# A nanobody against a PIN-family toxin

Let us begin with a tryptophan. It sits on one of our target's helices, offering a broad aromatic face beside a patch of alanine, valine and leucine. The target is a putative PIN-family toxin component of a toxin-antitoxin system from Pseudomonadota, and our binder is a nanobody. Nothing here is measured: structures and binding effects alike are computational predictions.

Here is the target: MKAMLLDTNVLVAALSSARGASYALLQAVASARLRMVASPAVWLEYESVLKRDEIRALHGFSVDQVDAFLSALAVWVEPVILHYIWRPQLRDPGDEMVLEAAVNARVHALVTCNVRDFSMVAPRFSLAVKTPAQALAFLEDAL

And here is the starting nanobody: EVQLVESGGGLVQAGGSLRLSCVASGIDISNKAMAWYRQPPGNERDWVATIARSTGKYADSVKGRFTVSRDNAKNTLYLQMNSLEPEDTATYYCWDFMLKIWGQGTLVTVSS

Co-folded model of the target and the binder:
Amino acid sequence: MKAMLLDTNVLVAALSSARGASYALLQAVASARLRMVASPAVWLEYESVLKRDEIRALHGFSVDQVDAFLSALAVWVEPVILHYIWRPQLRDPGDEMVLEAAVNARVHALVTCNVRDFSMVAPRFSLAVKTPAQALAFLEDAL
Amino acid sequence: EVQLVESGGGLVQAGGSLRLSCVASGIDISNKAMAWYRQPPGNERDWVATIARSTGKYADSVKGRFTVSRDNAKNTLYLQMNSLEPEDTATYYCWDFMLKIWGQGTLVTVSS
Repeated sequence: MKAMLLDTNVLVAALSSARGASYALLQAVASARLRMVASPAVWLEYESVLKRDEIRALHGFSVDQVDAFLSALAVWVEPVILHYIWRPQLRDPGDEMVLEAAVNARVHALVTCNVRDFSMVAPRFSLAVKTPAQALAFLEDAL
Repeated sequence: EVQLVESGGGLVQAGGSLRLSCVASGIDISNKAMAWYRQPPGNERDWVATIARSTGKYADSVKGRFTVSRDNAKNTLYLQMNSLEPEDTATYYCWDFMLKIWGQGTLVTVSS
């Protein structure tokens, strides 16, 4: 079964619209058709970003509904244990945490709406970086 | 058309038990993240419990007393409420996280 790390922007997109690949990926996680991983640092970013006022305006959840959603997500998500730590490779510290978790978990893909943020560095770690649409197509391949 | 319909509320004495049902139509709720919320009179909705796959999570105020479950064959979410207290008096709603829809609610009144 394929394992992926979903960047926070994928979760925002999935919660903001019932259309599109981000929503379909999250449904695949919920129905155990896709393994989703996160480290503690990535998890804290999920919580922080999803609770921002401007982000809540996009997905429509109250802070309490975000907490309840994260409680459900914690059931689905597999924890990443960090064995490898390196010097920063990316400008954005948030992107660095996502890269770190994806490499340590040896995911089949890091999924993000901003592929460019990772495209120059990901090959150094043999890490596939996909948009939600690419990840959904990859998930639907026969295995 | 997707609908969630709650039932099973009523008047119960403190210490009693009730089982609430939430029947889904137009959507298959198997394995989905679903939740129970409650709205005490004159207050905002409070989270009660969430189920994801077969795992339940609970608010501290209801842990050990309430159990969330589902029957996939009946497309129904349940909330088993035991050791009810007057503070549990509220309208109870089921909620689908992915579609962001509520049921109509079912009233539970716990008398002392």

We number each chain sequentially, without an antibody numbering scheme. Our tryptophan is the target's Trp76. At the outset, the binder's CDR2 loop lies along that helix, while CDR3 reaches toward the target's Phe61 and Tyr23. Each mutant is made from the running best and compared with it.

## K57Q

With K57Q, in CDR2, the binder is predicted to associate more readily than the starting design. Lys57 rests against the target's Ser71 and Val75. Glutamine gives up the valine but hydrogen-bonds to the backbone of Ser71, so a neutral amide seems to suit this helix surface. We carry Gln57 forward.

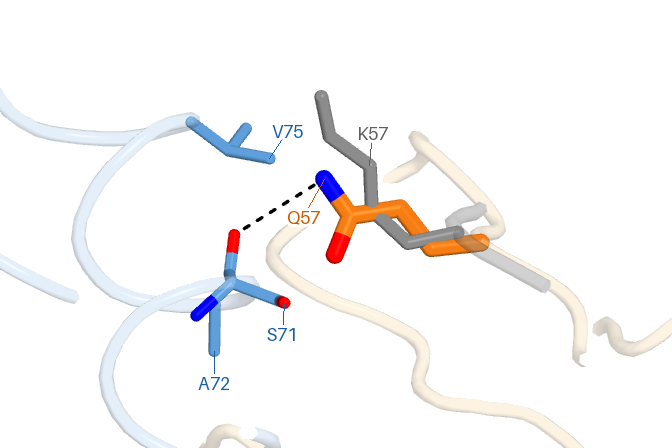
K57Q, with the old side chain in gray, the new one in orange, and the target's Ser71, Ala72 and Val75 in blue. Here and below, any dashes link polar atoms that lie close in one sampled model; some don't hold up in repeat predictions, and the text doesn't count them.

## R53K

Looking at R53K, also in CDR2, the predicted verdict is strongly favorable. Arg53 hydrogen-bonds to the target's backbone at Val29 and Ala30, and touches its Ala32 and Trp76. Lysine drops those bonds and lies against Val75 and Trp76. Perhaps its slender hydrocarbon stem fits this nonpolar surface more comfortably. Lys53 joins the running best.

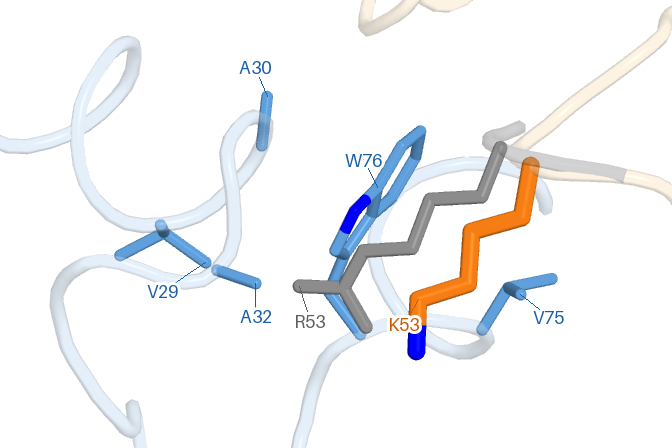
R53K beside the target's Val29, Ala30, Ala32, Val75 and Trp76.

## Q57D

Our calculations indicate that Q57D strongly disfavors complex formation. Where glutamine bonds to the target's Ser71 backbone, aspartate hardly reaches that residue. It is shorter and negatively charged, and it cannot donate a hydrogen bond to a backbone carbonyl, which may explain the loss. We keep glutamine.

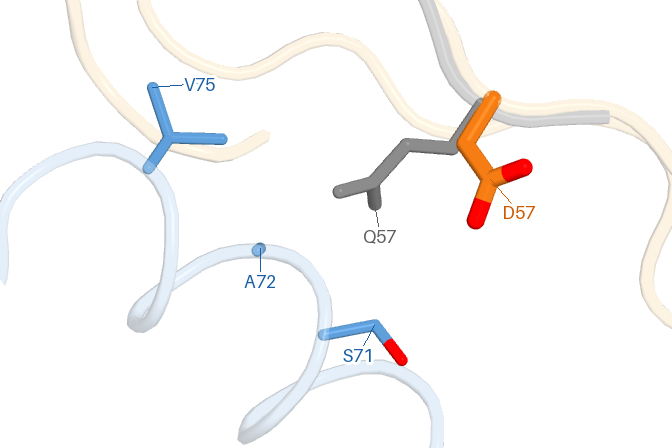
Q57D near the target's Ser71, Ala72 and Val75.

## Q57R

Upon Q57R, the modelled complex forms far less readily. Yet arginine keeps the bond to the target's Ser71 backbone and adds one to the serine side chain, so the contacts do not explain the result. Charge or bulk may be the cost. Gln57 stays.

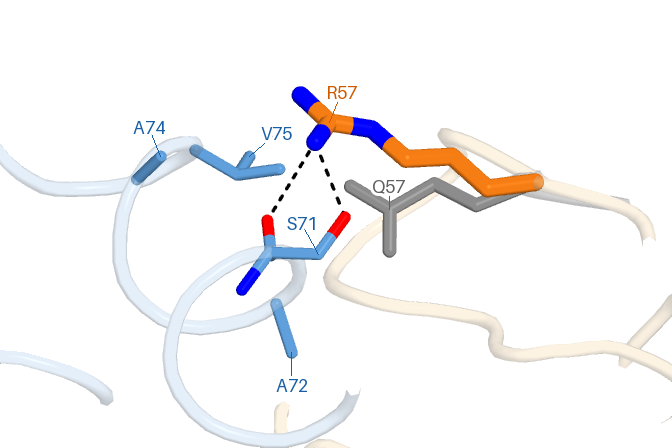
Q57R alongside the target's Ser71, Ala72, Ala74 and Val75.

## W95Y

Moving to CDR3, W95Y is a large predicted regression from the running best. Trp95 leans against the target's Phe61, a loop residue. With tyrosine we obtain no reliable placement of the binder, so we can only suspect that the broader indole ring is needed here. We retain tryptophan.

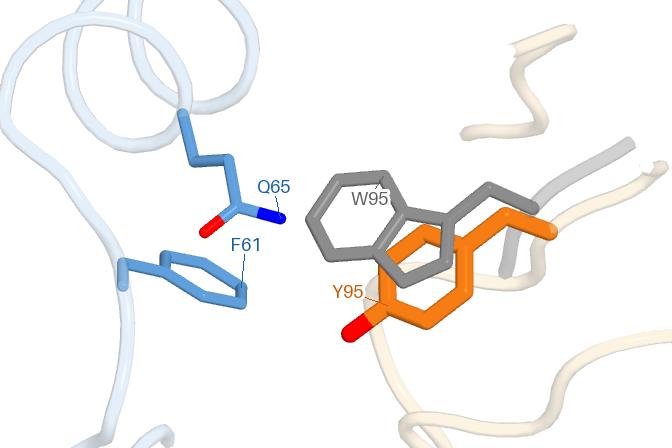
W95Y with the target's Phe61 and Gln65.

## A52N

We try A52N, in CDR2, and binding drops sharply, according to the model. Ala52 nestles among the target's Ala72, Val75 and Trp76. The mutant's position on the target is uncertain, but a larger, polar group plausibly fits poorly in that snug, nonpolar spot. Alanine remains.

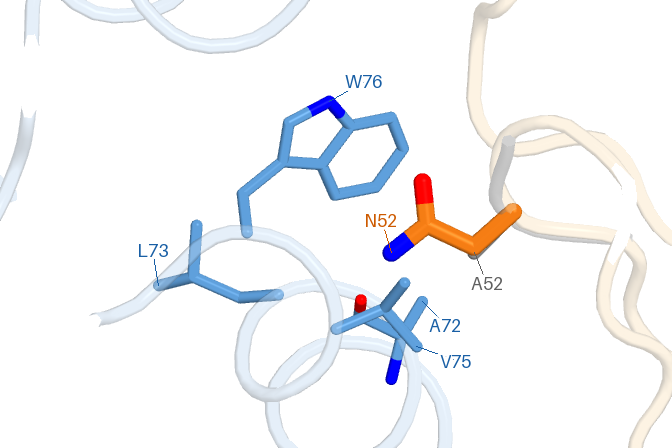
A52N laid onto the earlier design's pose, by the target's Ala72, Leu73, Val75 and Trp76.

## K32F

The K32F mutant, changed in CDR1, is expected to associate more readily than the running best. Lys32 only grazes the target's Tyr23, Gln27 and Trp76. Phenylalanine settles among its Ala30, Phe69, Ala72, Leu73 and Trp76, a hydrophobic hollow that should welcome an aromatic ring.

Notice that other binder residues respond. Asn31 gains a hydrogen bond to the target's Ser31, and Met98 gains a backbone hydrogen bond to Tyr23 and contact with Gln27, while Ala33 eases off Trp76. We carry Phe32 forward.

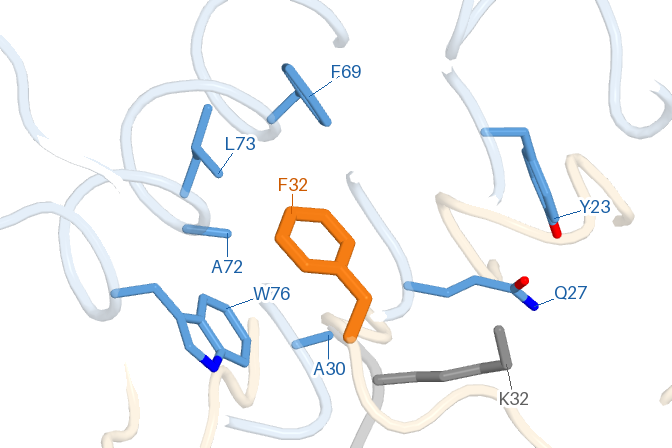
K32F among the target's Tyr23, Gln27, Ala30, Phe69, Ala72, Leu73 and Trp76.

## K100F

For K100F, in CDR3, the computed verdict is strongly unfavorable. Lys100 hydrogen-bonds to the target's backbone at Leu15 and His59 and lies against Phe61. The mutant yields no trustworthy complex, but phenylalanine has no side-chain donor, so losing those anchors is a likely cause. We keep lysine.

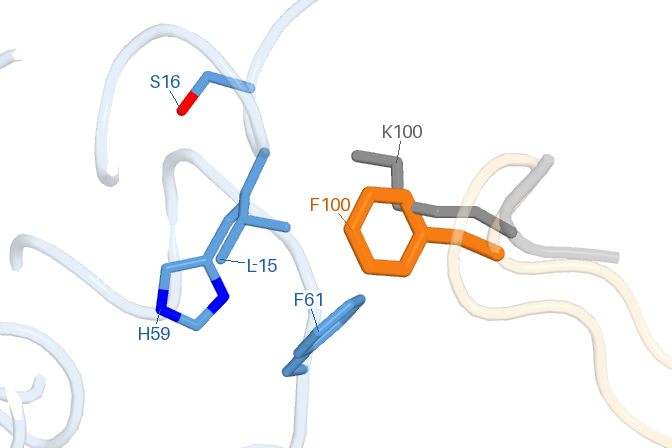
K100F laid onto the earlier design's pose, near the target's Leu15, Ser16, His59 and Phe61.

## F97Y

The calculations indicate that F97Y, in CDR3, disfavors complex formation. Both rings meet the target's Phe61, Ala68 and Phe69, but the binder's Asn31 now loses its contact with Ala30 and its bond to Ser31. The added hydroxyl may sit awkwardly in these nonpolar surroundings and shift the binder. Phe97 stays.

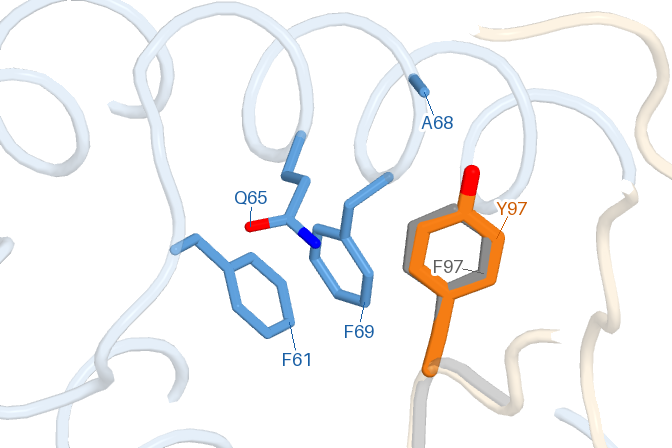
F97Y beside the target's Phe61, Gln65, Ala68 and Phe69.

## A33F

With A33F, in CDR1, the complex is predicted to form less readily. Ala33 just brushes the target's Ala72 and Trp76. Phenylalanine reaches both, plus Leu26, Ala30, Phe69 and Leu73, and the binder's Gln57 gains a bond to the Ala72 backbone.

But look next door: the binder's Phe32 loses Ala30 and Phe69, and Asn31 also loses Ala30. The neighboring rings appear to compete for the same hollow. We keep Ala33.

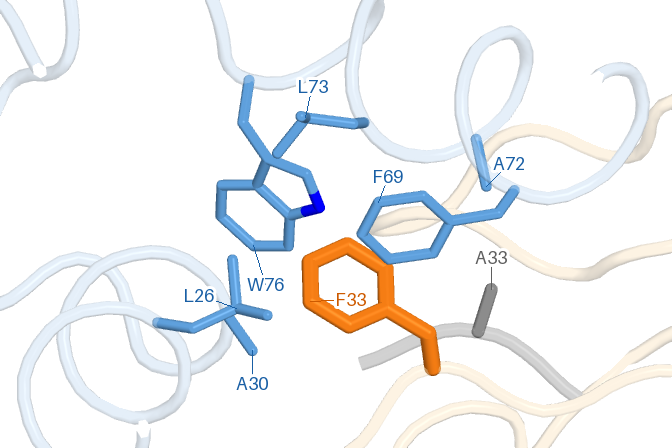
A33F among the target's Leu26, Ala30, Phe69, Ala72, Leu73 and Trp76.

## A52V

A52V comes out as a regression in predicted binding. Valine touches the same target residues as alanine: Ala72, Val75 and Trp76. Elsewhere, the binder's framework Tyr37 picks up Gln65, while its Thr55 loses Val75. Since valine is nonpolar, the trouble is probably size, with the branched side chain nudging CDR2 aside. Alanine stays.

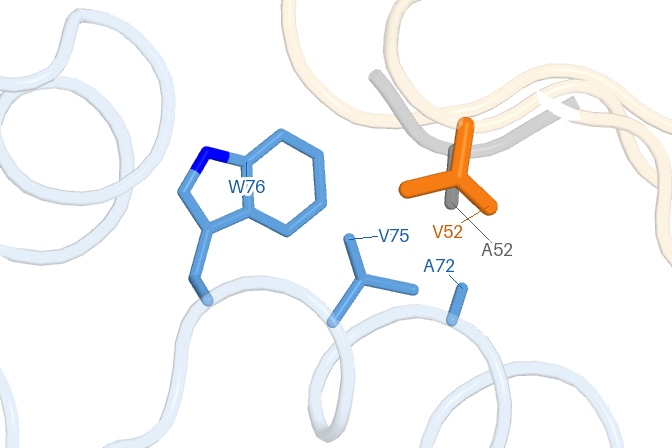
A52V against the target's Ala72, Val75 and Trp76.

## Q57R alongside Phe32

We try Q57R again, now with Phe32 in the binder, and modelled binding drops. Arginine still touches and hydrogen-bonds to the target's Ser71, but glutamine's bond to the backbone is gone. That loss cannot be the whole story, because the earlier arginine mutant kept it. We stay with glutamine, the only uncharged residue tried here.

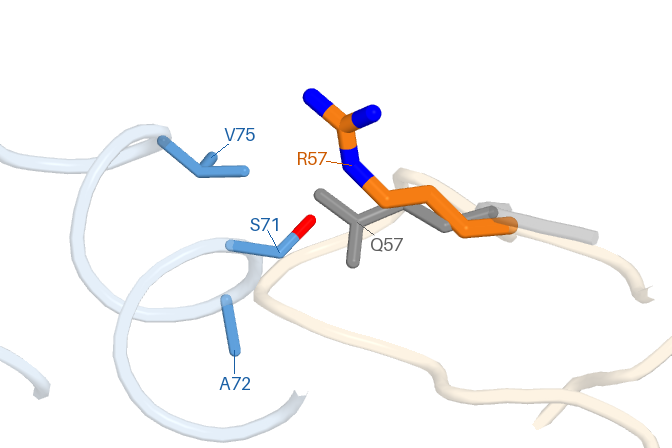
Q57R near the target's Ser71, Ala72 and Val75.

## F32I

The F32I mutant is predicted to associate less readily than the running best. Where phenylalanine fills the hollow, isoleucine merely skims the target's Trp76. The binder's Asn31 lets go of Ala30 and Ser31, and its Trp95 loses Gln65. Hydrophobicity alone seems insufficient without the ring's reach, and we keep Phe32.

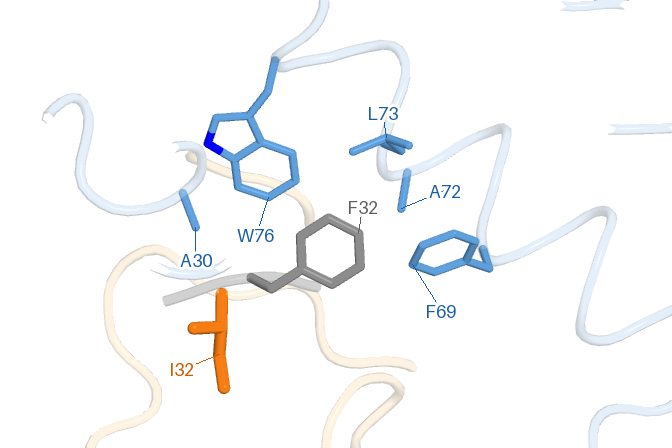
F32I with the target's Ala30, Phe69, Ala72, Leu73 and Trp76.

## T55S

Looking at T55S, in CDR2, the predicted verdict is about neutral. Threonine touches the target's Val75, whereas serine, a methyl group smaller, makes no lasting contact. That touch apparently contributes little. The running best keeps Thr55.

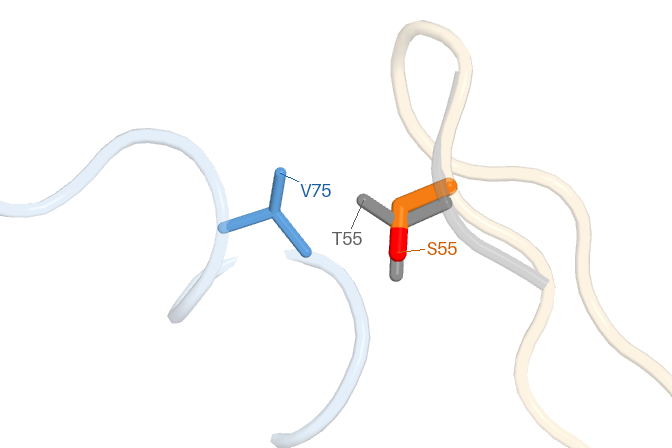
T55S next to the target's Val75.

## F97L

Our calculations indicate that F97L strongly disfavors complex formation. Leucine keeps the target's Ala68 and Phe69 but loses Phe61. The binder's Asn31 comes away from Ala30 and Ser31, and its Met98 loses the backbone bond to Tyr23. Taken with the tyrosine result, this suggests that a plain aromatic ring best bridges the target's phenylalanines. Phe97 remains.

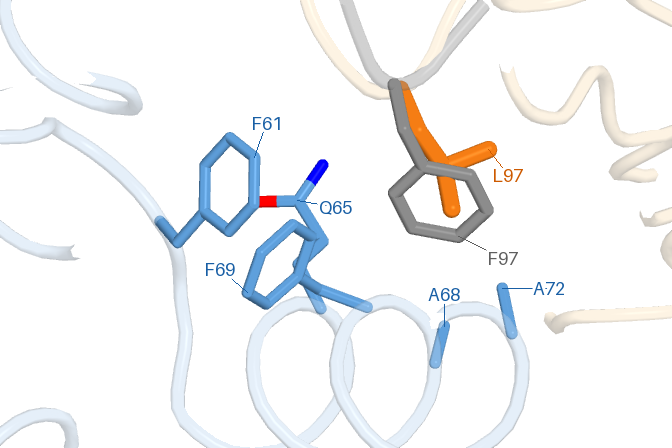
F97L beside the target's Phe61, Gln65, Ala68, Phe69 and Ala72.

## F32L

Upon F32L, the complex is expected to form less readily. Leucine finds no stable contact with the hollow that phenylalanine occupies. The binder's Asn31 again loses Ala30 and Ser31, and its Met98 loses the bond to Tyr23. As with isoleucine, the smaller aliphatic group seems unable to stand in for the ring, so we retain Phe32.

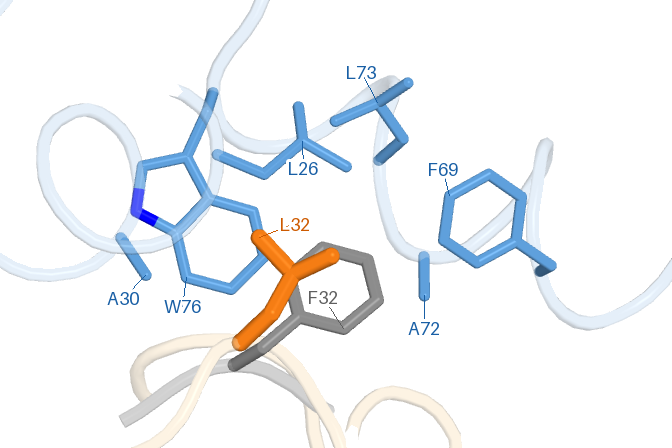
F32L with the target's Leu26, Ala30, Phe69, Ala72, Leu73 and Trp76.

## A52N alongside Phe32

A52N, now with Phe32 present, is a large predicted regression. This time we can see asparagine touching the target's Ala72 and hydrogen-bonding to its backbone and to Trp76, though alanine's contact with Val75 is gone.

Elsewhere in the binder, Asn31 trades Ala30 and Ser31 for Trp76, Lys100 gains contact with Leu15, and Thr55 loses Val75. The new bonds apparently do not repay the crowding. We keep Ala52.

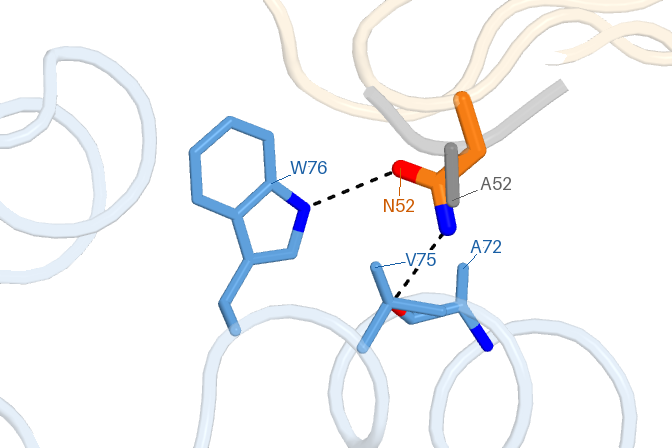
A52N against the target's Ala72, Val75 and Trp76.

## A52E

We try A52E, and binding falls steeply in the model. No dependable arrangement of the complex emerges. Glutamate would put both bulk and charge where alanine's methyl meets the target's Ala72, Val75 and Trp76, which fits our inference that this position has little room. Alanine stays.

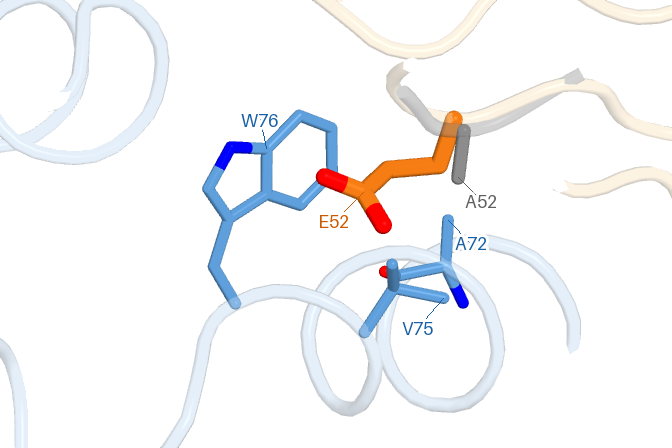
A52E laid onto the earlier design's pose, by the target's Ala72, Val75 and Trp76.

## What this target wants

The best design overall carries K32F, R53K and K57Q. It is predicted to bind far better than the start, and its interface is modelled with confidence.

Here is its sequence: EVQLVESGGGLVQAGGSLRLSCVASGIDISNFAMAWYRQPPGNERDWVATIAKSTGQYADSVKGRFTVSRDNAKNTLYLQMNSLEPEDTATYYCWDFMLKIWGQGTLVTVSS

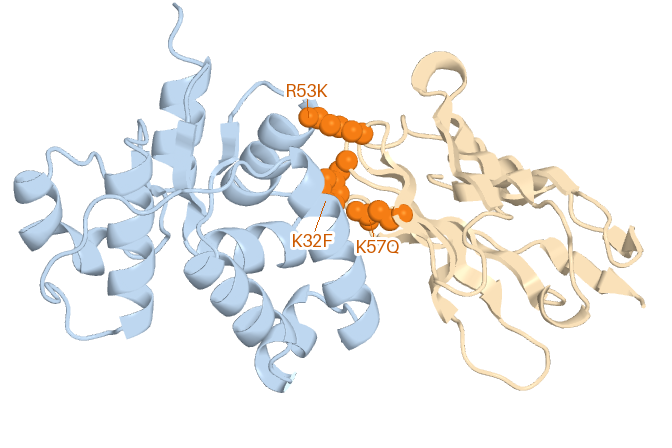
The whole final complex, with the target in pale blue, the binder in pale orange, and the side chains changed by K32F, R53K and K57Q as orange spheres.

So what do the predictions favor? Around the target's Trp76, they favor phenylalanine at binder position 32 to fill the hollow, with small alanines at 33 and 52. Along the same helix, they prefer lysine to arginine at 53, and neutral glutamine at 57 to bond with the Ser71 backbone. Position 55 accepts threonine or serine.

Around the target's Phe61, they favor the binder's Trp95 and Phe97 for aromatic contact, and Lys100 for hydrogen bonds to the target's backbone. The binder's Asn31 and Met98 complete the interface, though neither is mutated here.

They argue against extra bulk at 33 or 52, charge at 57, aliphatic replacements at 32 or 97, tyrosine at 95 or 97, and phenylalanine at 100. Above all, they favor side chains that fit without displacing their neighbors, since added contacts alone do not ensure better predicted binding.